# Reshaping a minibinder against a bacterial DUF2147 protein

A loop leucine, set among isoleucines, gave this site on a bacterial DUF2147 domain-containing protein its oily character. The neighboring strands carried both acidic and basic side chains. Every structure here was modeled, and every effect on binding is a prediction, not a measurement.

Target sequence: MKKLGLILALMAFSCVSYAQSITEGTWWNEEKTSRVQFYEQGGKMYGKIVWLSEPTENGKPKVDKNNPKEALKSKPLMGLVFLKGFEKDGEKSWEDGTIYDPRNGKTYSSEMTLVSADQLDVRGYIGISLIGRTSEFTRYKGN

Starting minibinder: MEKFSVASVEFKMKDKDGEIERKNSLVVIPASQGEYTEEDLKKFIPLFKEYFEKLGYKNVKPLHSKIRILTEEELKEVFKNFEEFQ

The predicted pose of the binder on its target:
Amino acid sequence: MKKLGLILALMAFSCVSYAQSITEGTWWNEEKTSRVQFYEQGGKMYGKIVWLSEPTENGKPKVDKNNPKEALKSKPLMGLVFLKGFEKDGEKSWEDGTIYDPRNGKTYSSEMTLVSADQLDVRGYIGISLIGRTSEFTRYKGN
Amino acid sequence: MEKFSVASVEFKMKDKDGEIERKNSLVVIPASQGEYTEEDLKKFIPLFKEYFEKLGYKNVKPLHSKIRILTEEELKEVFKNFEEFQ
């Protein structure tokens, strides 16, 4: 009885070890030109820019100048929510979200996969997820 | 009804100048002639890698792969969007 209870407790600890949520800490984009903070809202996952390697242009904050909506072109890139509405699909994947690319003003369907504790693959695609572009985000560890 | 088995692999690589490039690669067969499996996909990856290396690319790494059965209409959409990610 007591030995069986101990085994069960160890198995429970093993299950909890996967709880390194992507919302804990921040993530480098692949190019290491930005850091991204993930957060949940309304049962869905979102991602926003919280750091930029080049936060200014001509002495002013960089803005979302390629946004298709004129009223949004003057909004700063800092704080931009560019990953939106992902639904969790299992323990290590999220689907049915979107990724907005401020470099070209386009929005793509998106999915994400936690490949390891420190690597999150963020993929943008059009239509069926056969053709797309994967960006390898890595966990920020303070440097 | 016409169906196709499609396997895709996205690669990251460096060109001769060291610039990062990404390429999506597809293989397609009518489903009546056979359907790709995960084992087939594992065999396709080194073949695509060898092809890109013979063209002079380096550090060829698979990033994503998928197998789907598509209708002809769905397959046309895939090809229509192909250039967006090449």

The binder's strands and second helix met that leucine, the target's Leu130, and its surroundings. Below, Glu30 and all residues numbered above 100 belong to the target, and the rest to the binder. Each round modified the working design, the best so far.

## Tyrosine in place of Lys66, proline in place of Leu70

Taken together, these substitutions appeared to disfavor binding strongly, leaving no reliable pose. Both original residues, on strand 3, had rested against the target's Leu130, and Leu70 also against Ile128. Proline lacks a backbone amide hydrogen and may have disrupted the strand.

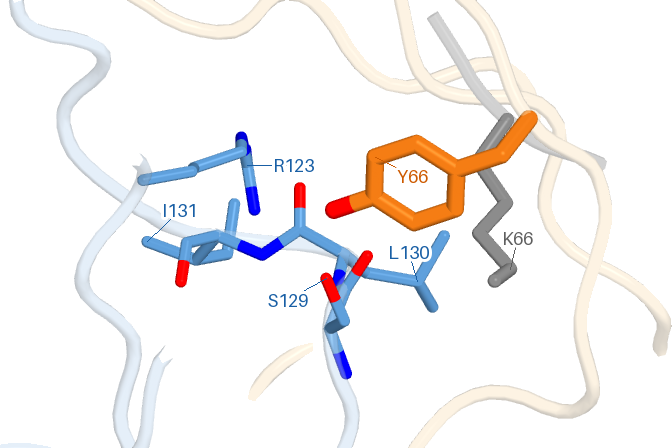
Tyrosine (orange) in place of Lys66 (gray), overlaid on the earlier pose near the target's Leu130 (blue). Each close-up shows one of several predicted models, with close polar atoms joined by dashes; some don't hold up in repeat predictions, and the text doesn't count them.

## Glutamate in place of Arg22, phenylalanine in place of Glu84

With this pair, the binder was predicted to rank far below the working design, without a dependable pose. Arg22 on strand 2 had paired with the target's Glu30, which a glutamate would repel. Phenylalanine could not reproduce helical Glu84's salt bridge to Lys106 or hydrogen bond to Tyr108.

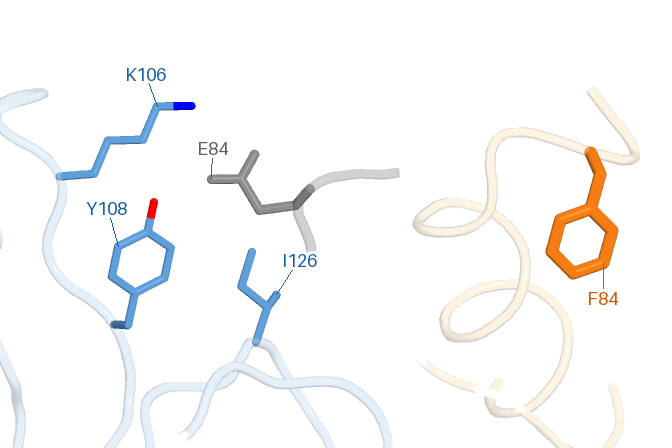
Phenylalanine in place of Glu84, overlaid on the earlier pose beside the target's Lys106 and Tyr108.

## Glutamine in place of Glu74, alanine in place of Asn81

These helix 2 substitutions improved predicted binding and were carried forward. Gln74 reached the target's Ile128, where glutamate had made no lasting contact. Ala81 lay against Ile131, whereas asparagine had met Ile126. Shedding a charge and a polar amide plausibly suited this oily loop.

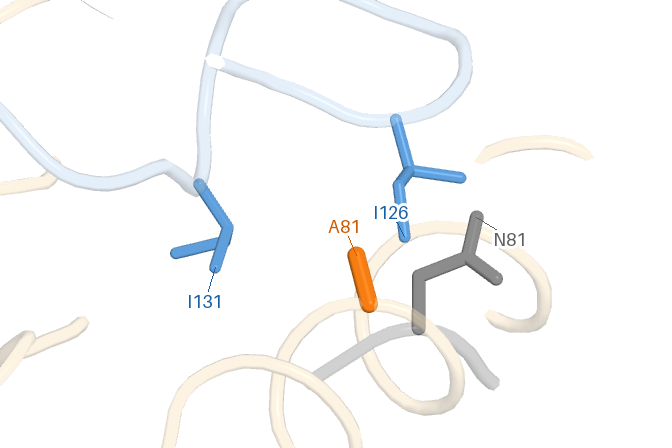
Alanine in place of Asn81, with the target's Ile126 and Ile131.

## Methionine in place of Gln74, tyrosine in place of Phe85

Of the two designs, the working design was the better predicted binder. Met74 retained the Ile128 contact. Phe85, on helix 2, had nestled among the target's Tyr108, Tyr125, Ile126, Ile131, Gly132 and Arg133. Tyrosine lost Tyr125 and Arg133, while Glu84 lost Tyr108, suggesting that the added hydroxyl fitted poorly.

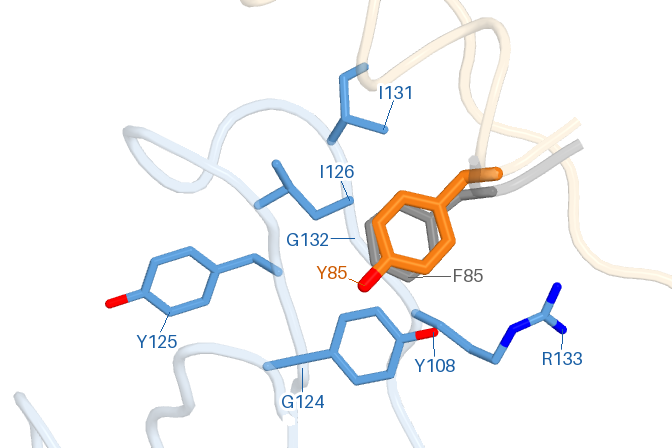
Tyrosine in place of Phe85, among the target's Tyr108, Tyr125, Ile126 and Arg133.

## Phenylalanine in place of His64, leucine in place of Phe82

Owing to these substitutions, the modeled complex strengthened, and the variant became the working design. On strand 3, Phe64 gave up histidine's hydrogen bond to the target's Arg123 but still lay against it, perhaps helped by the attraction between aromatic rings and cations. Leu82 preserved helix 2's contact with Ile131.

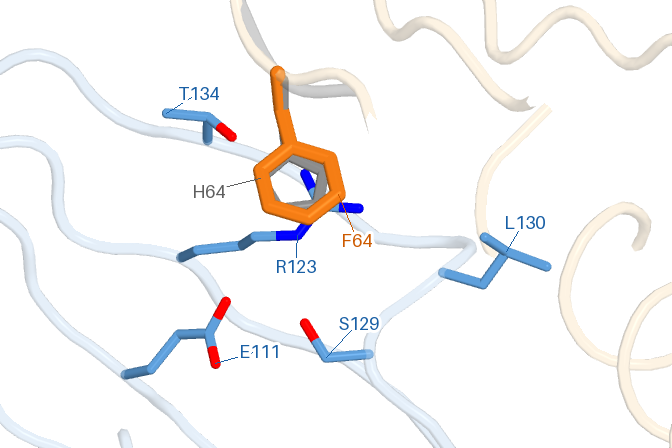
Phenylalanine in place of His64, near the target's Arg123 and Leu130.

## Glutamine in place of Phe64, valine in place of Glu84

This pair appeared to disfavor binding. Gln64 touched the target's Arg123 and Thr134, and Lys66 gained a salt bridge to Glu111 while approaching the like-charged Arg123. Val84 kept only Ile126, forfeiting Lys106 and Tyr108. Losing either the ring or the carboxylate could explain the decline.

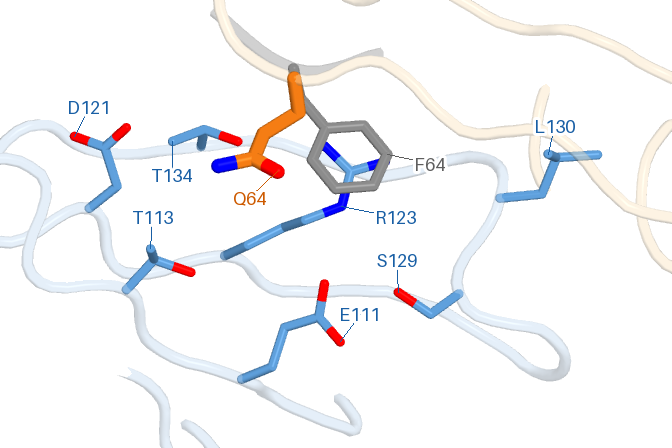
Glutamine in place of Phe64, near the target's Glu111, Arg123 and Thr134.

## Histidine in place of Leu63, leucine in place of Phe85

With these substitutions, the binder likely ranked far below the working design, and no trustworthy pose emerged. Leu63 on strand 3 had lain against the target's Thr134 and Glu136. Histidine may have fitted badly there, and leucine probably covered less target surface than Phe85's ring.

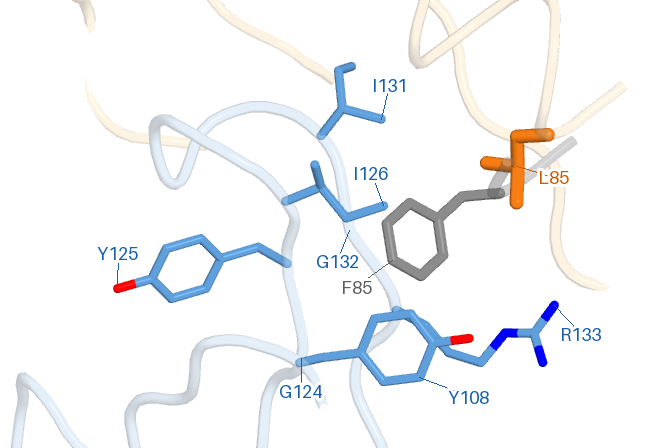
Leucine in place of Phe85, overlaid on the earlier pose among the target's Tyr108, Ile126 and Ile131.

## Lysine in place of Arg22, glutamate in place of Pro46

The predicted effect was improved binding, and both substitutions were kept. Lys22 preserved the salt bridge to the target's Glu30 and the hydrogen bond to Thr134's backbone. Repulsion from Arg133 may have eased, although that close approach reappeared in later modeling. Position 46 made no steady contact, but replacing proline may have stabilized helix 1.

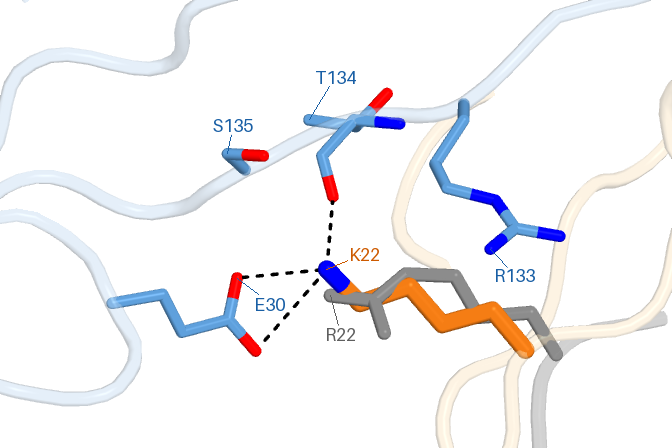
Lysine in place of Arg22, with the target's Glu30, Arg133 and Thr134.

## Isoleucine in place of Val6, aspartate in place of Glu84

Between this variant and the working design, the prediction favored the working design. Ile6 on strand 1 still met the target's Leu130, although Val78 no longer did. Asp84 kept the negative charge yet lost Lys106 and Tyr108, presumably because it was a methylene too short.

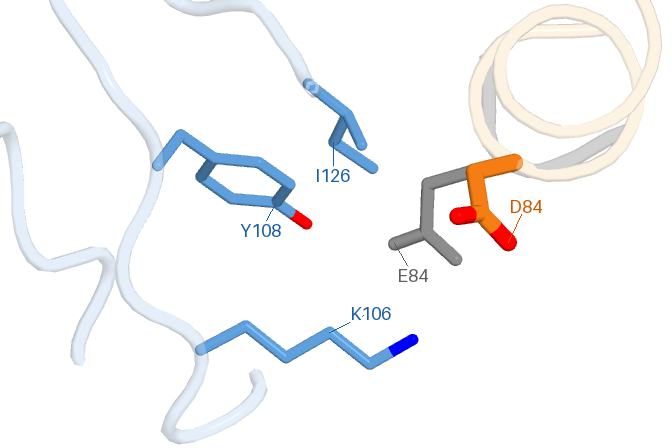
Aspartate in place of Glu84, with the target's Lys106, Tyr108 and Ile126.

## Glutamate in place of Phe64, phenylalanine in place of Glu77

Owing to this pair, the modeled complex weakened greatly. Glu64 stayed against the target's Arg123 but lost the Leu130 contact that Phe64 had by then acquired, and it sat near the like-charged Glu111. Lys66's new bonds to Glu111 and Ser129 evidently did not compensate. Helical position 77 had no steady target contact with either residue.

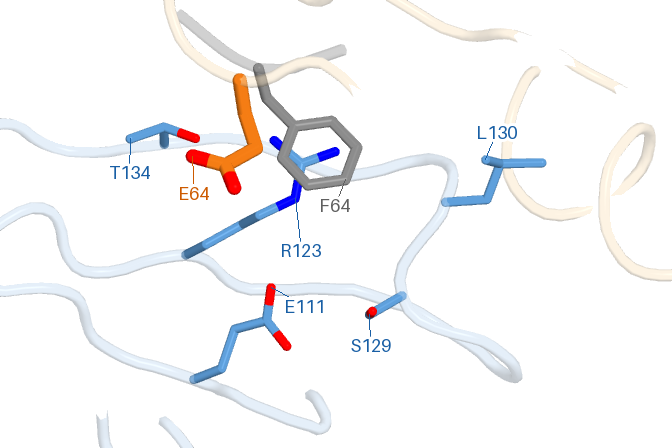
Glutamate in place of Phe64, near the target's Glu111, Arg123 and Leu130.

## Arginine in place of Ile20, arginine in place of Leu63

Together, the arginines appeared to disfavor binding severely, and the pose became uncertain. Ile20 on strand 2 had no lasting target contact, so any harm there may have been indirect. Arg63 offered a charge to the target's Glu136 but may have sacrificed leucine's compact fit against Thr134.

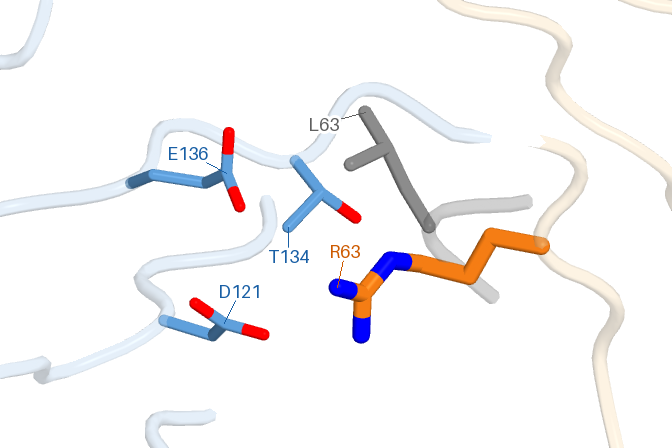
Arginine in place of Leu63, overlaid on the earlier pose near the target's Thr134 and Glu136.

## Lysine in place of Glu10, histidine in place of Leu82

With this pair, the predicted rank fell far below that of the working design, with no credible pose. Glu10 on strand 1 had formed a salt bridge with the target's Arg123 and hydrogen bonds with Thr134. Lysine would turn that attraction into repulsion, while His82 would bring polarity to Ile131.

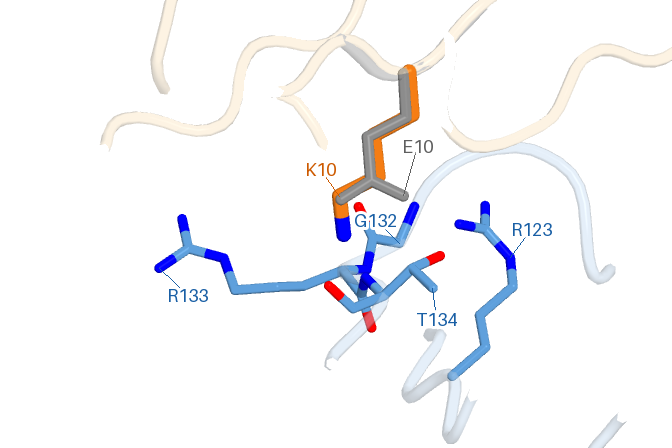
Lysine in place of Glu10, overlaid on the earlier pose near the target's Arg123 and Thr134.

## Lysine in place of Ile29, arginine in place of Lys61

These substitutions improved predicted binding and entered the working design. Arg61 on strand 3 maintained lysine's salt bridge to the target's Glu136, and position 29 on strand 2 still made no steady contact. Arginine can engage a carboxylate through paired hydrogen bonds, but the contacts alone did not explain the gain.

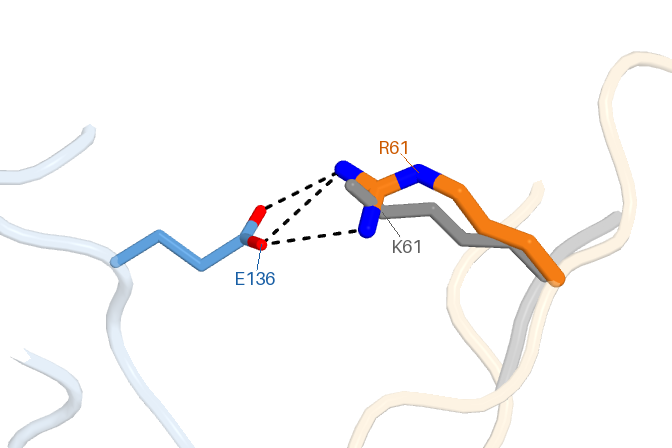
Arginine in place of Lys61, with the target's Glu136.

## Phenylalanine in place of Leu63, methionine in place of Leu70

The working design was by far the better predicted binder of the two. Phe63 kept the target's Thr134 but lost Glu136. Met70 only grazed the loop where leucine had met Ile128, and Arg68 lost Leu130. Bulk at position 63 may have unseated strand 3.

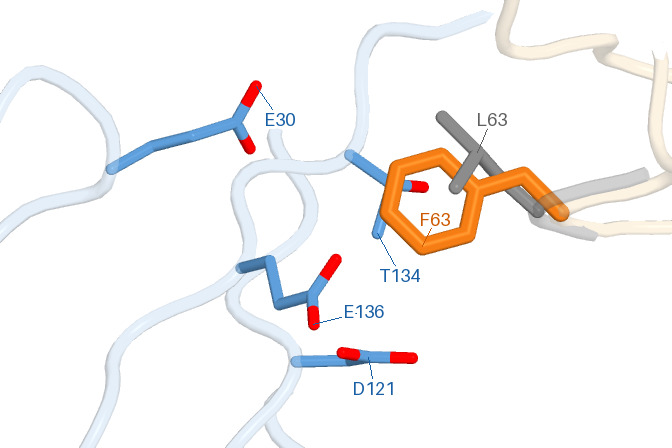
Phenylalanine in place of Leu63, near the target's Thr134 and Glu136.

## Alanine in place of Ser65, glutamine in place of Arg68

With these strand 3 substitutions, the modeled complex held about as before, and the working design stood. Position 65 made no steady contact either way. Gln68 merely brushed the target's Ile128 and Leu130, suggesting that arginine's contact with Leu130 had contributed little.

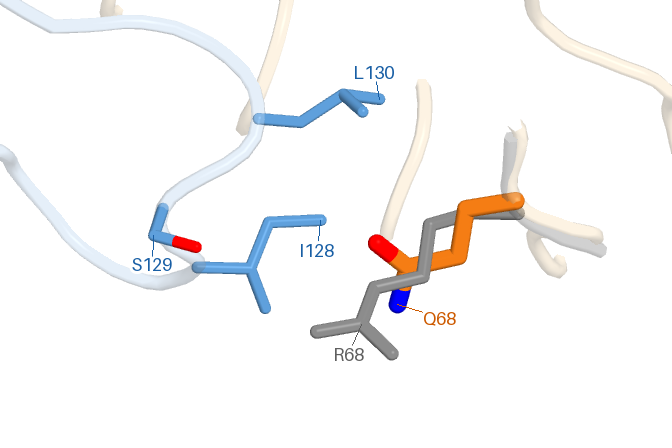
Glutamine in place of Arg68, beside the target's Ile128 and Leu130.

## Asparagine in place of Lys12, tyrosine in place of Ala81

Taken as a pair, these appeared to disfavor binding. Lys12 on strand 1 had bridged the target's Glu30 and Glu136, whereas the short, neutral asparagine scarcely reached Glu30. Tyr81 met Ile126 instead of Ile131, perhaps being too large for alanine's niche.

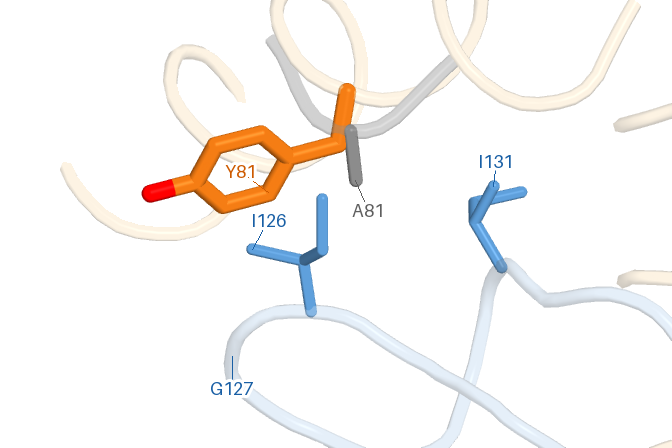
Tyrosine in place of Ala81, with the target's Ile126 and Ile131.

## Methionine in place of Leu70, glutamate in place of Ala81

This variant likely ranked below the working design as a binder. Met70 moved from the target's Ile128 to Leu130, which Phe64 lost, while Arg68 gained a hydrogen bond to Ile128's backbone. Glu81 placed a charge against Ile126 and Ile131, probably at a cost in desolvation.

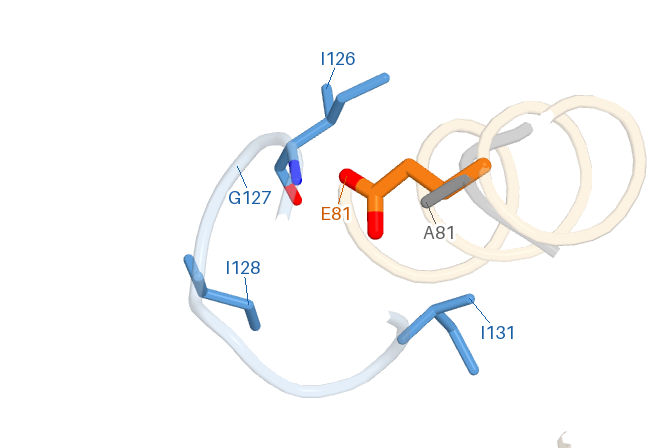
Glutamate in place of Ala81, beside the target's Ile126 and Ile131.

## Leucine in place of Ala81, asparagine in place of Phe85

These substitutions reduced predicted binding. Leu81 shifted from the target's Ile131 to Ile126, and Asn85 retained only a glancing contact with Ile126. Glu84's salt bridge to Lys106 also disappeared, consistent with a loosened helix end.

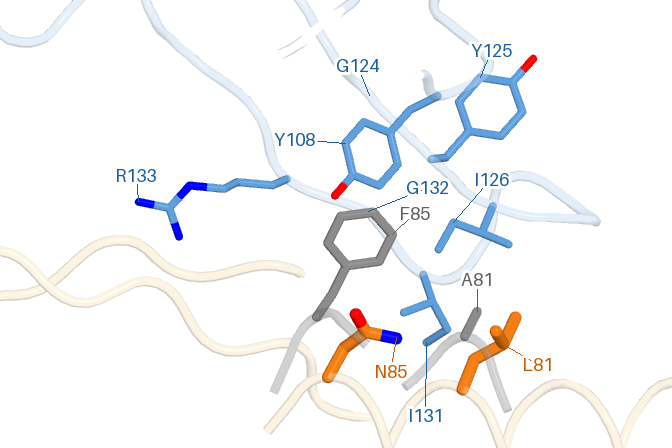
Asparagine in place of Phe85 and leucine in place of Ala81, near the target's Tyr108, Ile126 and Ile131.

## What the predictions favor

The best design carried Lys22, Lys29, Glu46, Arg61, Phe64, Gln74, Ala81 and Leu82. Its predicted binding far surpassed that of the start, and its interface was modeled confidently.

Final sequence: MEKFSVASVEFKMKDKDGEIEKKNSLVVKPASQGEYTEEDLKKFIELFKEYFEKLGYKNVRPLFSKIRILTEEQLKEVFKALEEFQ

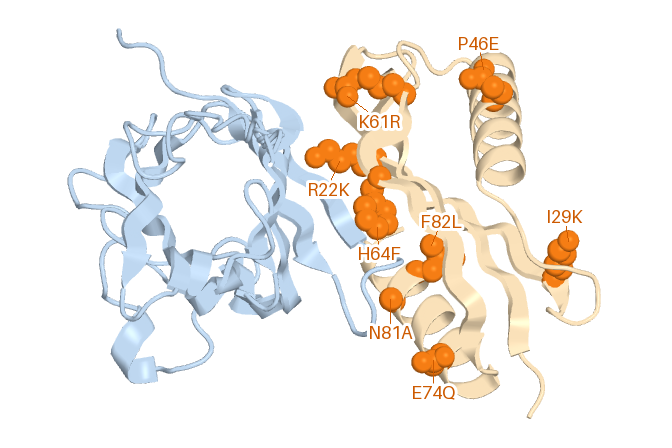
The final complex, with the target pale blue, the binder pale orange and substituted side chains as orange spheres.

Because substitutions came in pairs, each positional preference remains an inference. Around the target's oily loop, the predictions favored nonpolar residues: Val6, Leu70, Val78, Leu82, a small Ala81 and the broadly engaged Phe85. On strand 3, they favored Leu63 against Thr134 and an aromatic ring at position 64 against Arg123.

Charges were best matched in both sign and reach: Glu10 for the target's Arg123, Glu84 for Lys106 and Tyr108, and Lys12, Lys22 and Arg61 for the acidic Glu30 and Glu136. The predictions argued against reversing those charges, shortening Glu84, enlarging Ala81, placing an acid at position 64, putting proline in strand 3, or replacing Leu63 or Phe85.